# Designing a nanobody against a DUF1223 domain-containing protein

The target was a DUF1223 domain-containing protein from Burkholderiaceae, possibly a single domain of it.

Target sequence: MRPSSASALFAICISLCAASANAASGNTCSASSPAHRAALVELYTSEGCNSCPPADNWLGALDHARRTDTIVPLALHVDYWDNRAWKDRFAQAAFTTRQQQLTSAGSGHVVYTPEIFVGGKELRDWSSDASFESRIKQLNSETPLADIHIDGHPSAPGHIAFNASFTARKNLPDDVVAYAAVYENQLVSAVNGGENNGATLHHDRVVRQWIGPIRLTEGRAQLSGDYASDAMRFGVVAFVERGTNGEVLQVAELASCGG

Starting nanobody, numbered sequentially along the chain: EVQLVESGGGLVQAGGFLRLSCELRGSTISNYVMAWFRQAPGKEREFVAGMNPLKQYAEFVKGRFTISRDNAKSTVYLQMSSLKPEDTAIYFCARGDSSGDPGYPDDLAYWGRGTQVTVSS

Computed backbone of the complex, before any changes:
Amino acid sequence: MRPSSASALFAICISLCAASANAASGNTCSASSPAHRAALVELYTSEGCNSCPPADNWLGALDHARRTDTIVPLALHVDYWDNRAWKDRFAQAAFTTRQQQLTSAGSGHVVYTPEIFVGGKELRDWSSDASFESRIKQLNSETPLADIHIDGHPSAPGHIAFNASFTARKNLPDDVVAYAAVYENQLVSAVNGGENNGATLHHDRVVRQWIGPIRLTEGRAQLSGDYASDAMRFGVVAFVERGTNGEVLQVAELASCGG
Amino acid sequence: EVQLVESGGGLVQAGGFLRLSCELRGSTISNYVMAWFRQAPGKEREFVAGMNPLKQYAEFVKGRFTISRDNAKSTVYLQMSSLKPEDTAIYFCARGDSSGDPGYPDDLAYWGRGTQVTVSS
């Protein structure tokens, strides 16, 4: 019946506009970066790494307990543990490349798993509550150099299209780049090969799409993408960092978009 | 009783080649971080190459040294080419678990006794 409502093109405007106006209001989602510098927490991990599950569980617990405007966690699966016995379906070569870039910009010389970066800087003692909270407090006390806004809206049946807008606040360095990531929650893998053979692994915040980098031009940038409309599973993170050293200057997250 | 036994060191002229071997006894090399370090007289041990399973190199040997492995022999190799007098050192093989940073000595639980490499000018 309702598909012919597109055919009620002149009379359905009110009913469609009421549903679309309410649907545009009710289906449109947005988020803005906070007034303080939020902490991006990046876990580099793999289903093929037998020392990684405790870090995976830590990130999941952090996500459940986190302060939504202070900490933004993501899990990035690297590809260098993949072999014929087990292939991590979440692994992307781009995450190995990013891990290498962050490591070379810092004091480290090699990549490993599990490895955690907070604000683009490695935190070797991530499992120490005192060390972790100290780093978060330090970042959250700082004024961000950019503002980030994310809009989401329906695009196709079962999908959300998003736009991430990045705006420099002041004297932004000329090496700043922007990224967006689509993450997925509530993932379960029954591992039947490799080092974790026989384990049931649970993952949250796993990056499924990686978008960017793009430079800010005249203090502005935009990134866009599309993802499945399942607010319990998917969300978007957008952030900016210094291209030369990987320092994350601000983060925003659009969670619970869609239905 | 995991043991790492290095071999293949020796005296070589500048510009020469050597292949170091590290045999792992009492275990396998599969699923472990393997690394080569070196220590020149009067200096601290320094990272040379690592494998986890990604092959990684210190900047001062990039393009000249290659790490590799032979799982059937439980052996890790360091192929050294274009050797320089400053490469003169004792070379150590080390192993850590998969959670370790191969560039951080405290993460490597097992060490060989080393093999001497001497590069004459």
């Amino acid at each position: 019946m309702r598909p012919s409502s597109a055919s009620a093109l002149f009379a359905i405007c009110i009913s469609l506009c009421a549903a679309s106006a309410n649907a545009a209001s009710g289906n449109t989602c947005s988020a803005s970066s906070p007034a303080h510098r939020a902490a991006l927490v990046e876990l580099y991990t793999s289903e093929g790494c037998n020392s990684c599950p405790p870090a995976d569980n830590w990130l999941g617990a952090l996500d459940h307990a986190r302060r939504t405007d202070t900490i933004v966690p993501l899990a990035l699966h690297v590809d260098y543990w993949d072999n014929r016995a087990w292939k991590d379906r979440f692994a992307q070569a781009a995450f190995t490349t990013r891990q290498q870039q962050l490591t070379s910009a810092g004091s480290g010389h090699v990549v490993y798993t599990p490895e955690i970066f907070v604000g683009g800087k490695e935190l070797r003692d991530w499992s120490s509550d005192a060390s972790f909270e100290s780093r978060i407090k330090q970042l959250n006390s700082e004024t961000p150099l950019a503002d980030i806004h994310i809009d989401g809206h329906p695009s196709a049946p079962g999908h959300i299209a998003f736009n991430a807008s990045f705006t420099a606040r002041k004297n932004l360095p000329d090496d700043v780049v922007a990224y967006a990531a689509v993450y997925e929650n509530q993932l379960v893998s029954a591992v039947n090969g490799g080092e974790n053979n026989g384990a049931t692994l649970h993952h949250d915040r796993v990056v499924r799409q990686w978008i960017g980098p793009i430079r800010l031009t005249e203090g502005r940038a935009q990134l866009s993408g599309d993802y499945a409309s399942d607010a319990m599973r998917f969300g978007v993170v957008a952030f900016v960092e210094r291209g030369t050293n990987g320092e994350v200057l601000q983060v925003a997250e659009l969670a619970s978009c869609g239905g | 009783e995991v043991q790492l036994v290095e071999s293949g060191g020796g005296l070589v002229q500048a510009g020469g080649f050597l292949r170091l071997s590290c045999e792992l006894r009492g275990s396998t090399i599969s699923n472990y971080v393997m690394a080569w370090f070196r220590q020149a007289p009067g200096k601290e041990r320094e990272f040379v190459a690592g494998m986890n399973p990604l092959k990684q190199y210190a900047e001062f040997v990039k393009g000249r040294f290659t790490i590799s492995r032979d799982n059937a022999k439980s052996t890790v190799y360091l192929q050294m080419s274009s050797l320089k007098p400053e490469d003169t050192a004792i070379y150590f093989c080390a192993r850590g678990d998969s959670s370790g940073d191969p560039g951080y000595p405290d993460d490597l639980a097992y060490w060989g006794r080393g093999t001497q490499v001497t590069v004459s000018s």

All structures, and all judgments of how a change affected binding, were computed rather than measured.

## CDR3 and the target loop around V110

The first variant replaced S with A at position 99, in the binder's CDR3, where the backbone hydrogen-bonded to target S51. Computed binding stayed about the same, and the starting design remained the baseline, the best design so far. Alanine kept the bond, presumably because it did not depend on the side chain.

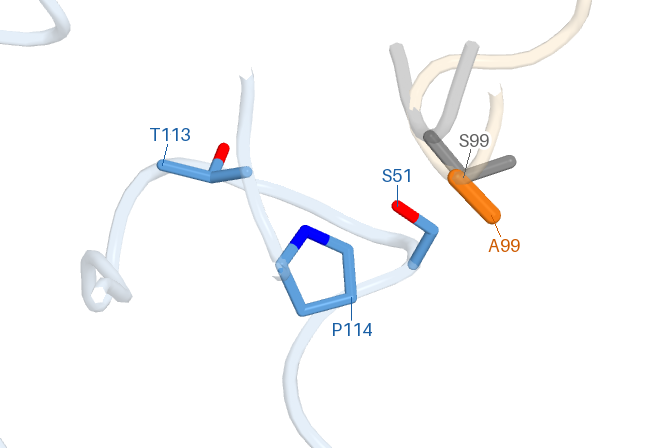
S to A at position 99, with the old side chain gray, the new one orange, and target S51, T113 and P114 blue. In every panel, a dashed line is a polar contact in that particular model; the text follows the consensus of the predictions, so the two can differ.

The next variant combined L to P at position 54 in CDR2 with P to A at 102 and Y to I at 104 in CDR3. The old residues rested against target Y80, V110 and R124, respectively. It scored far below the baseline and was dropped. No reliable binding arrangement emerged, and the loss could not be assigned to any single replacement.

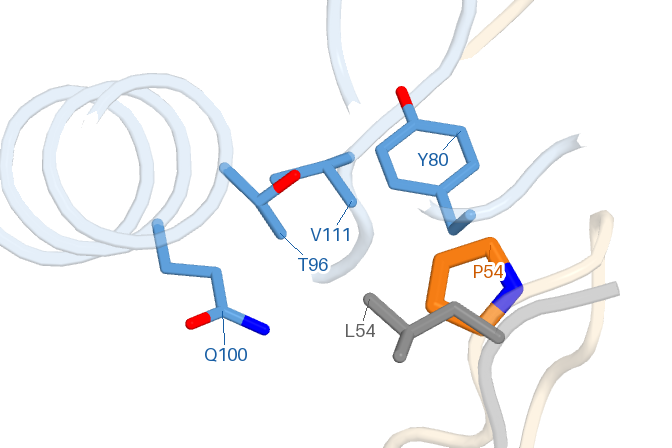
L to P at position 54, with target Y80, T96, Q100 and V111.

P to A at position 102 was then tried alone, changing the proline that lay against target V110. Computed binding went up, and this became the baseline. Alanine still touched V110, while binder F47 gained contact with target H109, binder L54 reached target Q100, and binder Q56 hydrogen-bonded to the H109 backbone. Binder S98 lost its hydrogen bond to target N50, and binder D101 its salt bridge to target R124. Removing the rigid proline may have let the interface settle differently.

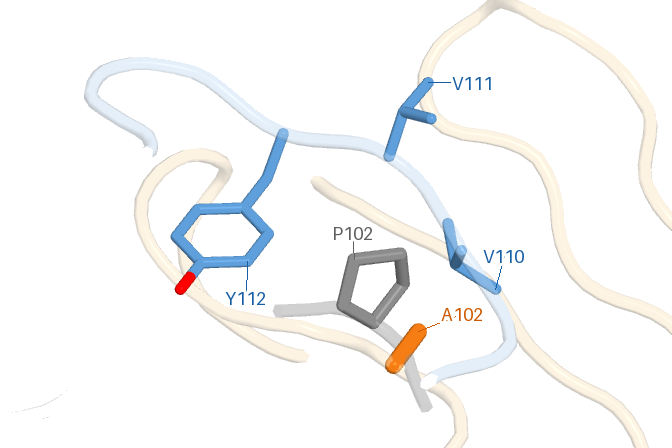
P to A at position 102, with target V110, V111 and Y112.

Next came D to L at position 101. The aspartate now hydrogen-bonded to the target backbone at H109 and V110 and leaned on target V110 and Y112, near the like charge of target E122. The variant was predicted to bind far more weakly and was discarded. It had no dependable pose, but leucine's bulk and inability to form side-chain hydrogen bonds plausibly outweighed any relief from repulsion.

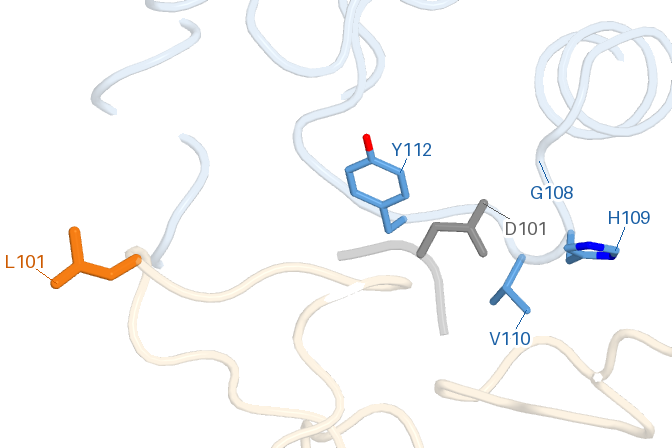
D to L at position 101, laid onto the earlier pose, with target G108, H109, V110 and Y112.

S to A at position 99 returned on the current baseline, where the serine only grazed target S51, Y112, T113 and P114. The variant scored above the baseline and replaced it. Alanine grazed the same residues, and binder N52 lost its hydrogen bond to the target V111 backbone, so the contacts did not explain the gain. The replacement's effect evidently depended on its background.

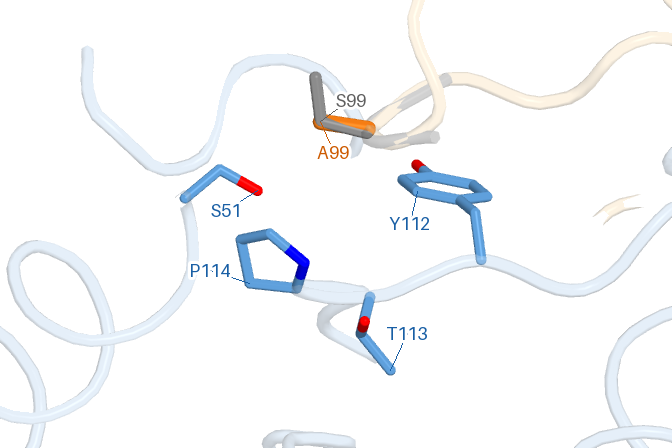
S to A at position 99, with target S51, Y112, T113 and P114.

## CDR1, CDR2 and the target's aromatic residues

The following variant made N to M at position 52, P to K at 53 and A to S at 99. Binder P53 sat against target Y80 and W81, while binder N52 and A99 only brushed the target, including Y112. Predicted to bind more tightly, it became the baseline.

The pose shifted: binder M52 met Y112, K53 kept the proline's aromatic partners, and S99 remained marginal. Binder V33 gained target V110 and Y112, and binder N31 hydrogen-bonded to target N50. Binder L54, S98 and D101 lost contacts with target Q100, W81 and H109, respectively. Long, flexible side chains may suit these aromatic rings, although no replacement was isolated.

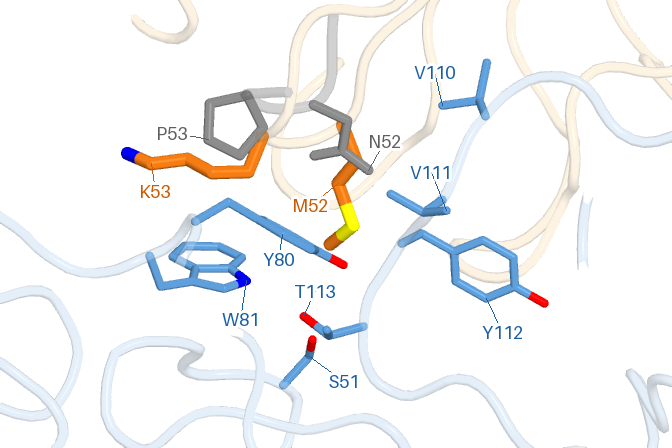
N to M at position 52 and P to K at 53, with target S51, Y80, W81 and V110 through T113.

V to W at position 33, in CDR1, was paired with L to S at 54. The valine touched target V110 and Y112, and the leucine target Y80 and V111. Computed binding went down sharply, so the baseline stood. The variant could not be placed with confidence; tryptophan may have crowded the interface, or serine may have given up useful hydrophobic contact.

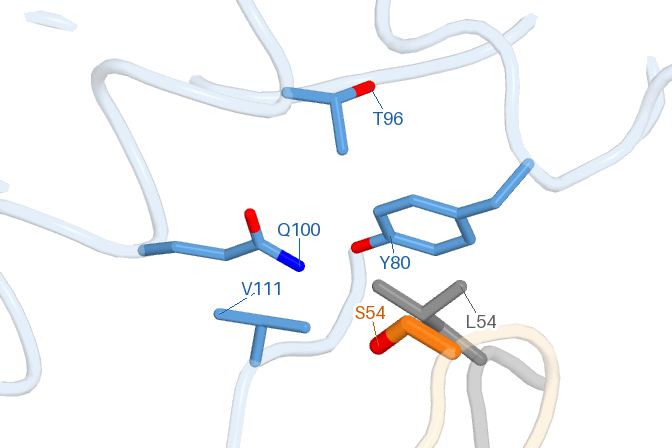
L to S at position 54, with target Y80, T96, Q100 and V111.

Another variant made only V to T at position 33, beside target V110 and Y112. It scored about level with the baseline and was not adopted. Threonine kept the V110 contact but lost Y112. Its similar size and branched shape probably made it an adequate substitute.

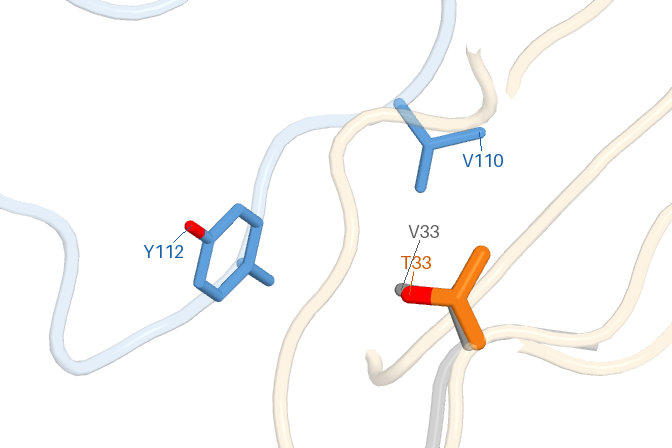
V to T at position 33, with target V110 and Y112.

## CDR2 and CDR3 along target G106 to Y112

M to H at position 51 came with L to W at 54 and Y to W at 104. Binder M51 skimmed target V110, and L54 contacted target Y80 and V111. Binder Y104 lay along target S107 and G108, hydrogen-bonding to the backbone of G106 and G108. Expected to be a much weaker binder, the variant was set aside. No convincing pose was found; the larger rings may not have fitted, though the histidine could also have contributed.

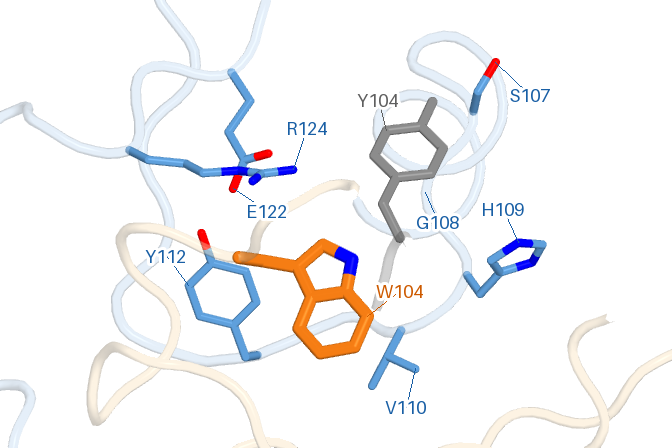
Y to W at position 104, laid onto the earlier pose, with target S107 through V110, Y112, E122 and R124.

The next replacements were G to K at position 50, D to H at 101 and D to S at 107. Binder G50 and D101 lightly touched target V110 and R124, respectively, and binder D107 formed a salt bridge with R124. Computed binding fell steeply, and none was kept. With no trustworthy pose, the cause remained uncertain: removing acids near an arginine and putting lysine in glycine's space were both plausible.

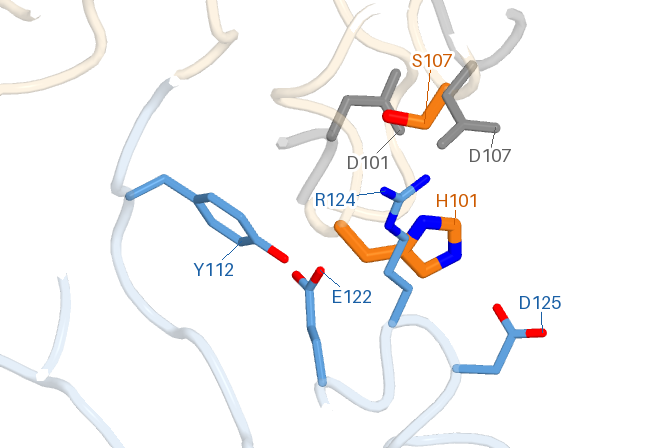
D to H at position 101 and D to S at 107, laid onto the earlier pose, with target Y112, E122, R124 and D125.

M to F at position 52 was combined with K to P at 53 and A to P at 102. The methionine contacted target Y112 and the lysine target Y80 and W81, while the alanine had no consistent partner. This variant scored below the baseline and was dropped. Binder F52 and P102 both met target V110 and Y112, and P53 retained Y80 and W81. However, the pose moved, separating binder V33 from V110 and Y112, breaking binder N31's bond to target N50, and bringing binder D101 near the like charge of target E115. Those costs may have outweighed the new packing.

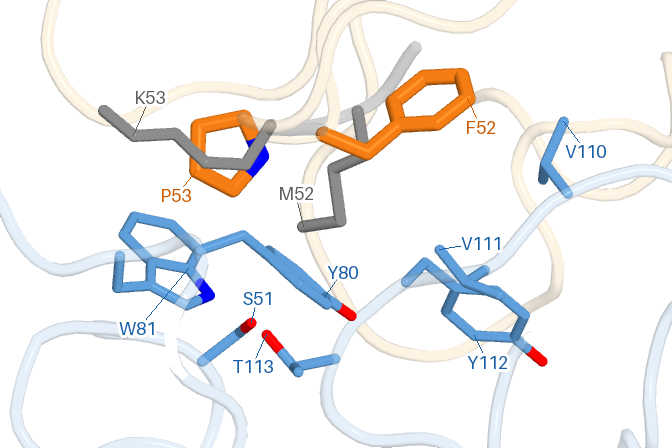
M to F at position 52 and K to P at 53, with target S51, Y80, W81 and V110 through T113.

L to P at position 54 was next paired with G to Y at 100. The leucine lay against target Y80 and V111, and the glycine grazed target Y112 and R124. The variant was predicted to bind much more weakly, leaving the baseline unchanged. Proline kept leucine's partners, tyrosine found no stable contact, and binder Q56 lost its bond to the target H109 backbone. Either introducing proline or removing glycine could have strained a loop.

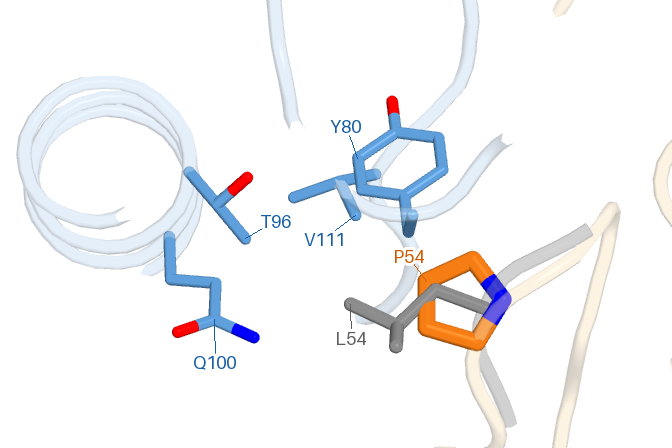
L to P at position 54, with target Y80, T96, Q100 and V111.

V to G at position 33 accompanied Y to I at 104. The valine touched target V110 and Y112, while the tyrosine lay along target G106 to G108. Computed binding went down, and the pair was discarded. Glycine made no lasting contact, and binder N31 lost its bond to target N50. Isoleucine still met S107 and G108 but lacked tyrosine's hydrogen bonds to the backbone. Losses at either position could have mattered.

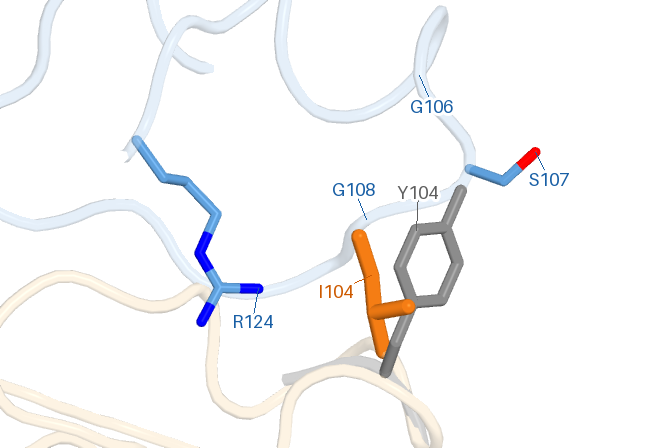
Y to I at position 104, with target G106, S107, G108 and R124.

## CDR3 near target R124 and G108

V to T at position 33 reappeared with D to S at 101. The valine contacted target V110 and Y112, and the aspartate scarcely reached target R124. The variant was expected to be a stronger binder and became the baseline. Threonine kept V110 and serine made only faint contacts, but binder M52 gained target W81 and the binder G100 backbone hydrogen-bonded to R124. Since threonine alone had been neutral, serine probably drove the gain, perhaps by letting CDR3 adjust.

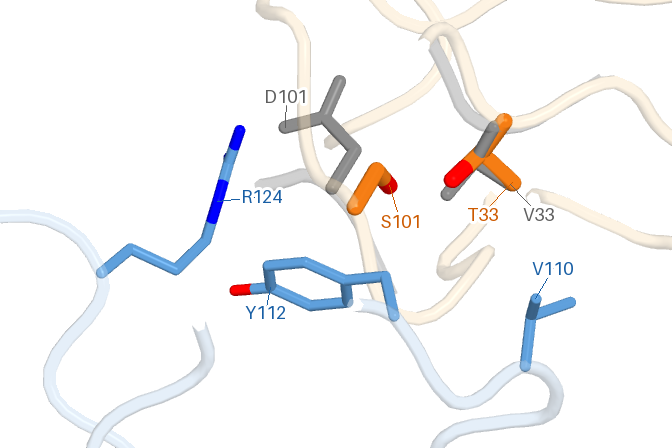
V to T at position 33 and D to S at 101, with target V110, Y112 and R124.

K to E at position 55 was tried with Y to E at 104. The lysine had no regular target partner, while the tyrosine rested on target G106 to G108 and hydrogen-bonded to the G106 backbone. Computed binding went up, and both were carried forward. Binder E55 likewise lacked a partner, whereas E104 touched target S107 and G108 and bonded to the G108 backbone. Glutamate's combination of reach and polarity, or the more negative overall charge, may have helped; the replacements were not tested separately.

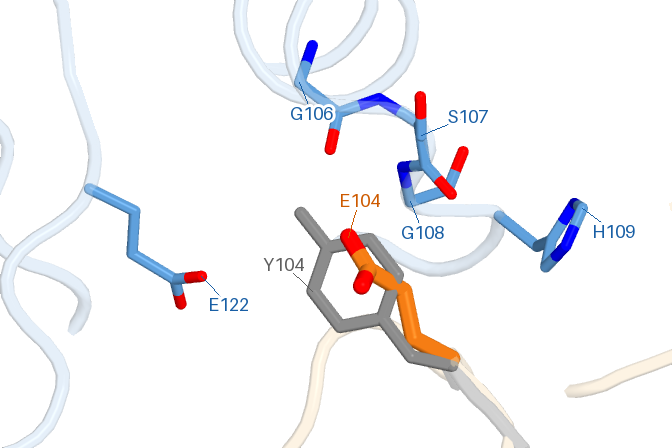
Y to E at position 104, with target G106 through H109 and E122.

M to L at position 52 came with S to R at 99 and G to D at 103. The methionine contacted target W81 and Y112, the serine brushed target Y112 and R124, and the glycine brushed target H109 and V110. The variant scored far below the baseline and was not kept. Aspartate hydrogen-bonded to the H109 and V110 backbone, but leucine retained only Y112 and arginine found no steady partner. Binder Q56 lost its bond to target V111, and binder D97 and G100 lost their salt bridge and hydrogen bond to R124. The new bonds apparently could not compensate.

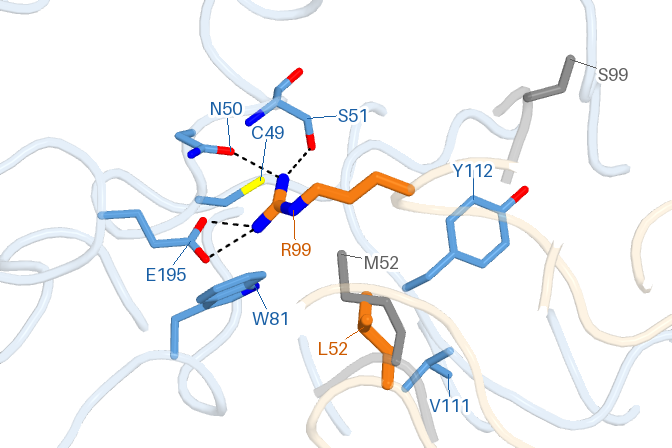
M to L at position 52 and S to R at 99, with target C49, N50, S51, W81, V111, Y112 and E195.

## The whole interface

The best design carried T33, M52, K53, E55, S101, A102 and E104 in place of the starting residues. It was predicted to bind far more tightly than the start, with a confidently modelled interface.

Final nanobody: EVQLVESGGGLVQAGGFLRLSCELRGSTISNYTMAWFRQAPGKEREFVAGMMKLEQYAEFVKGRFTISRDNAKSTVYLQMSSLKPEDTAIYFCARGDSSGSAGEPDDLAYWGRGTQVTVSS

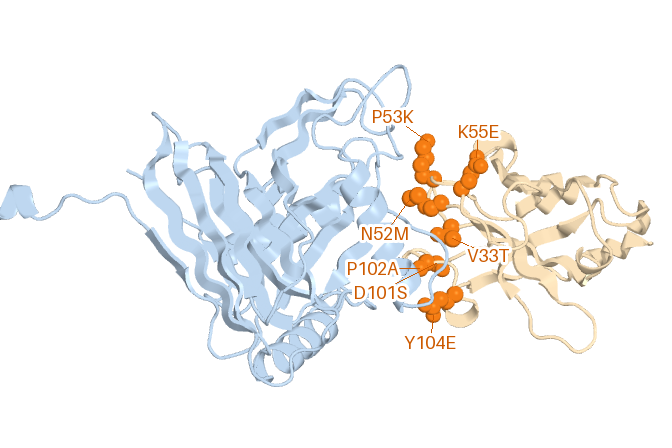
The final complex, with the target pale blue, the binder pale orange and side chains that differ from the start as orange spheres.

The predictions favored a binder that covered target Y80, W81, V111 and Y112 with flexible or aliphatic CDR2 side chains, here M52, K53 and L54. Around target V110, they favored a small branched residue at position 33, alongside framework F47. The target loop's backbone took hydrogen bonds from binder Q56, the A102 backbone and a long polar side chain at 104. Acidic binder D97 and D107, with the G100 backbone, held target R124, while binder N31 bonded to target N50. Small residues suited CDR3, particularly serine at 101 and alanine at 102.

The predictions disfavored leucine at 101 and proline at 102. Computed binding also fell whenever a variant replaced L54 or D107, put tryptophan or glycine at 33, put isoleucine or tryptophan at 104, or enlarged the glycines at 50, 100 or 103. Those replacements always came with others, so each was a reason for caution rather than an established cause.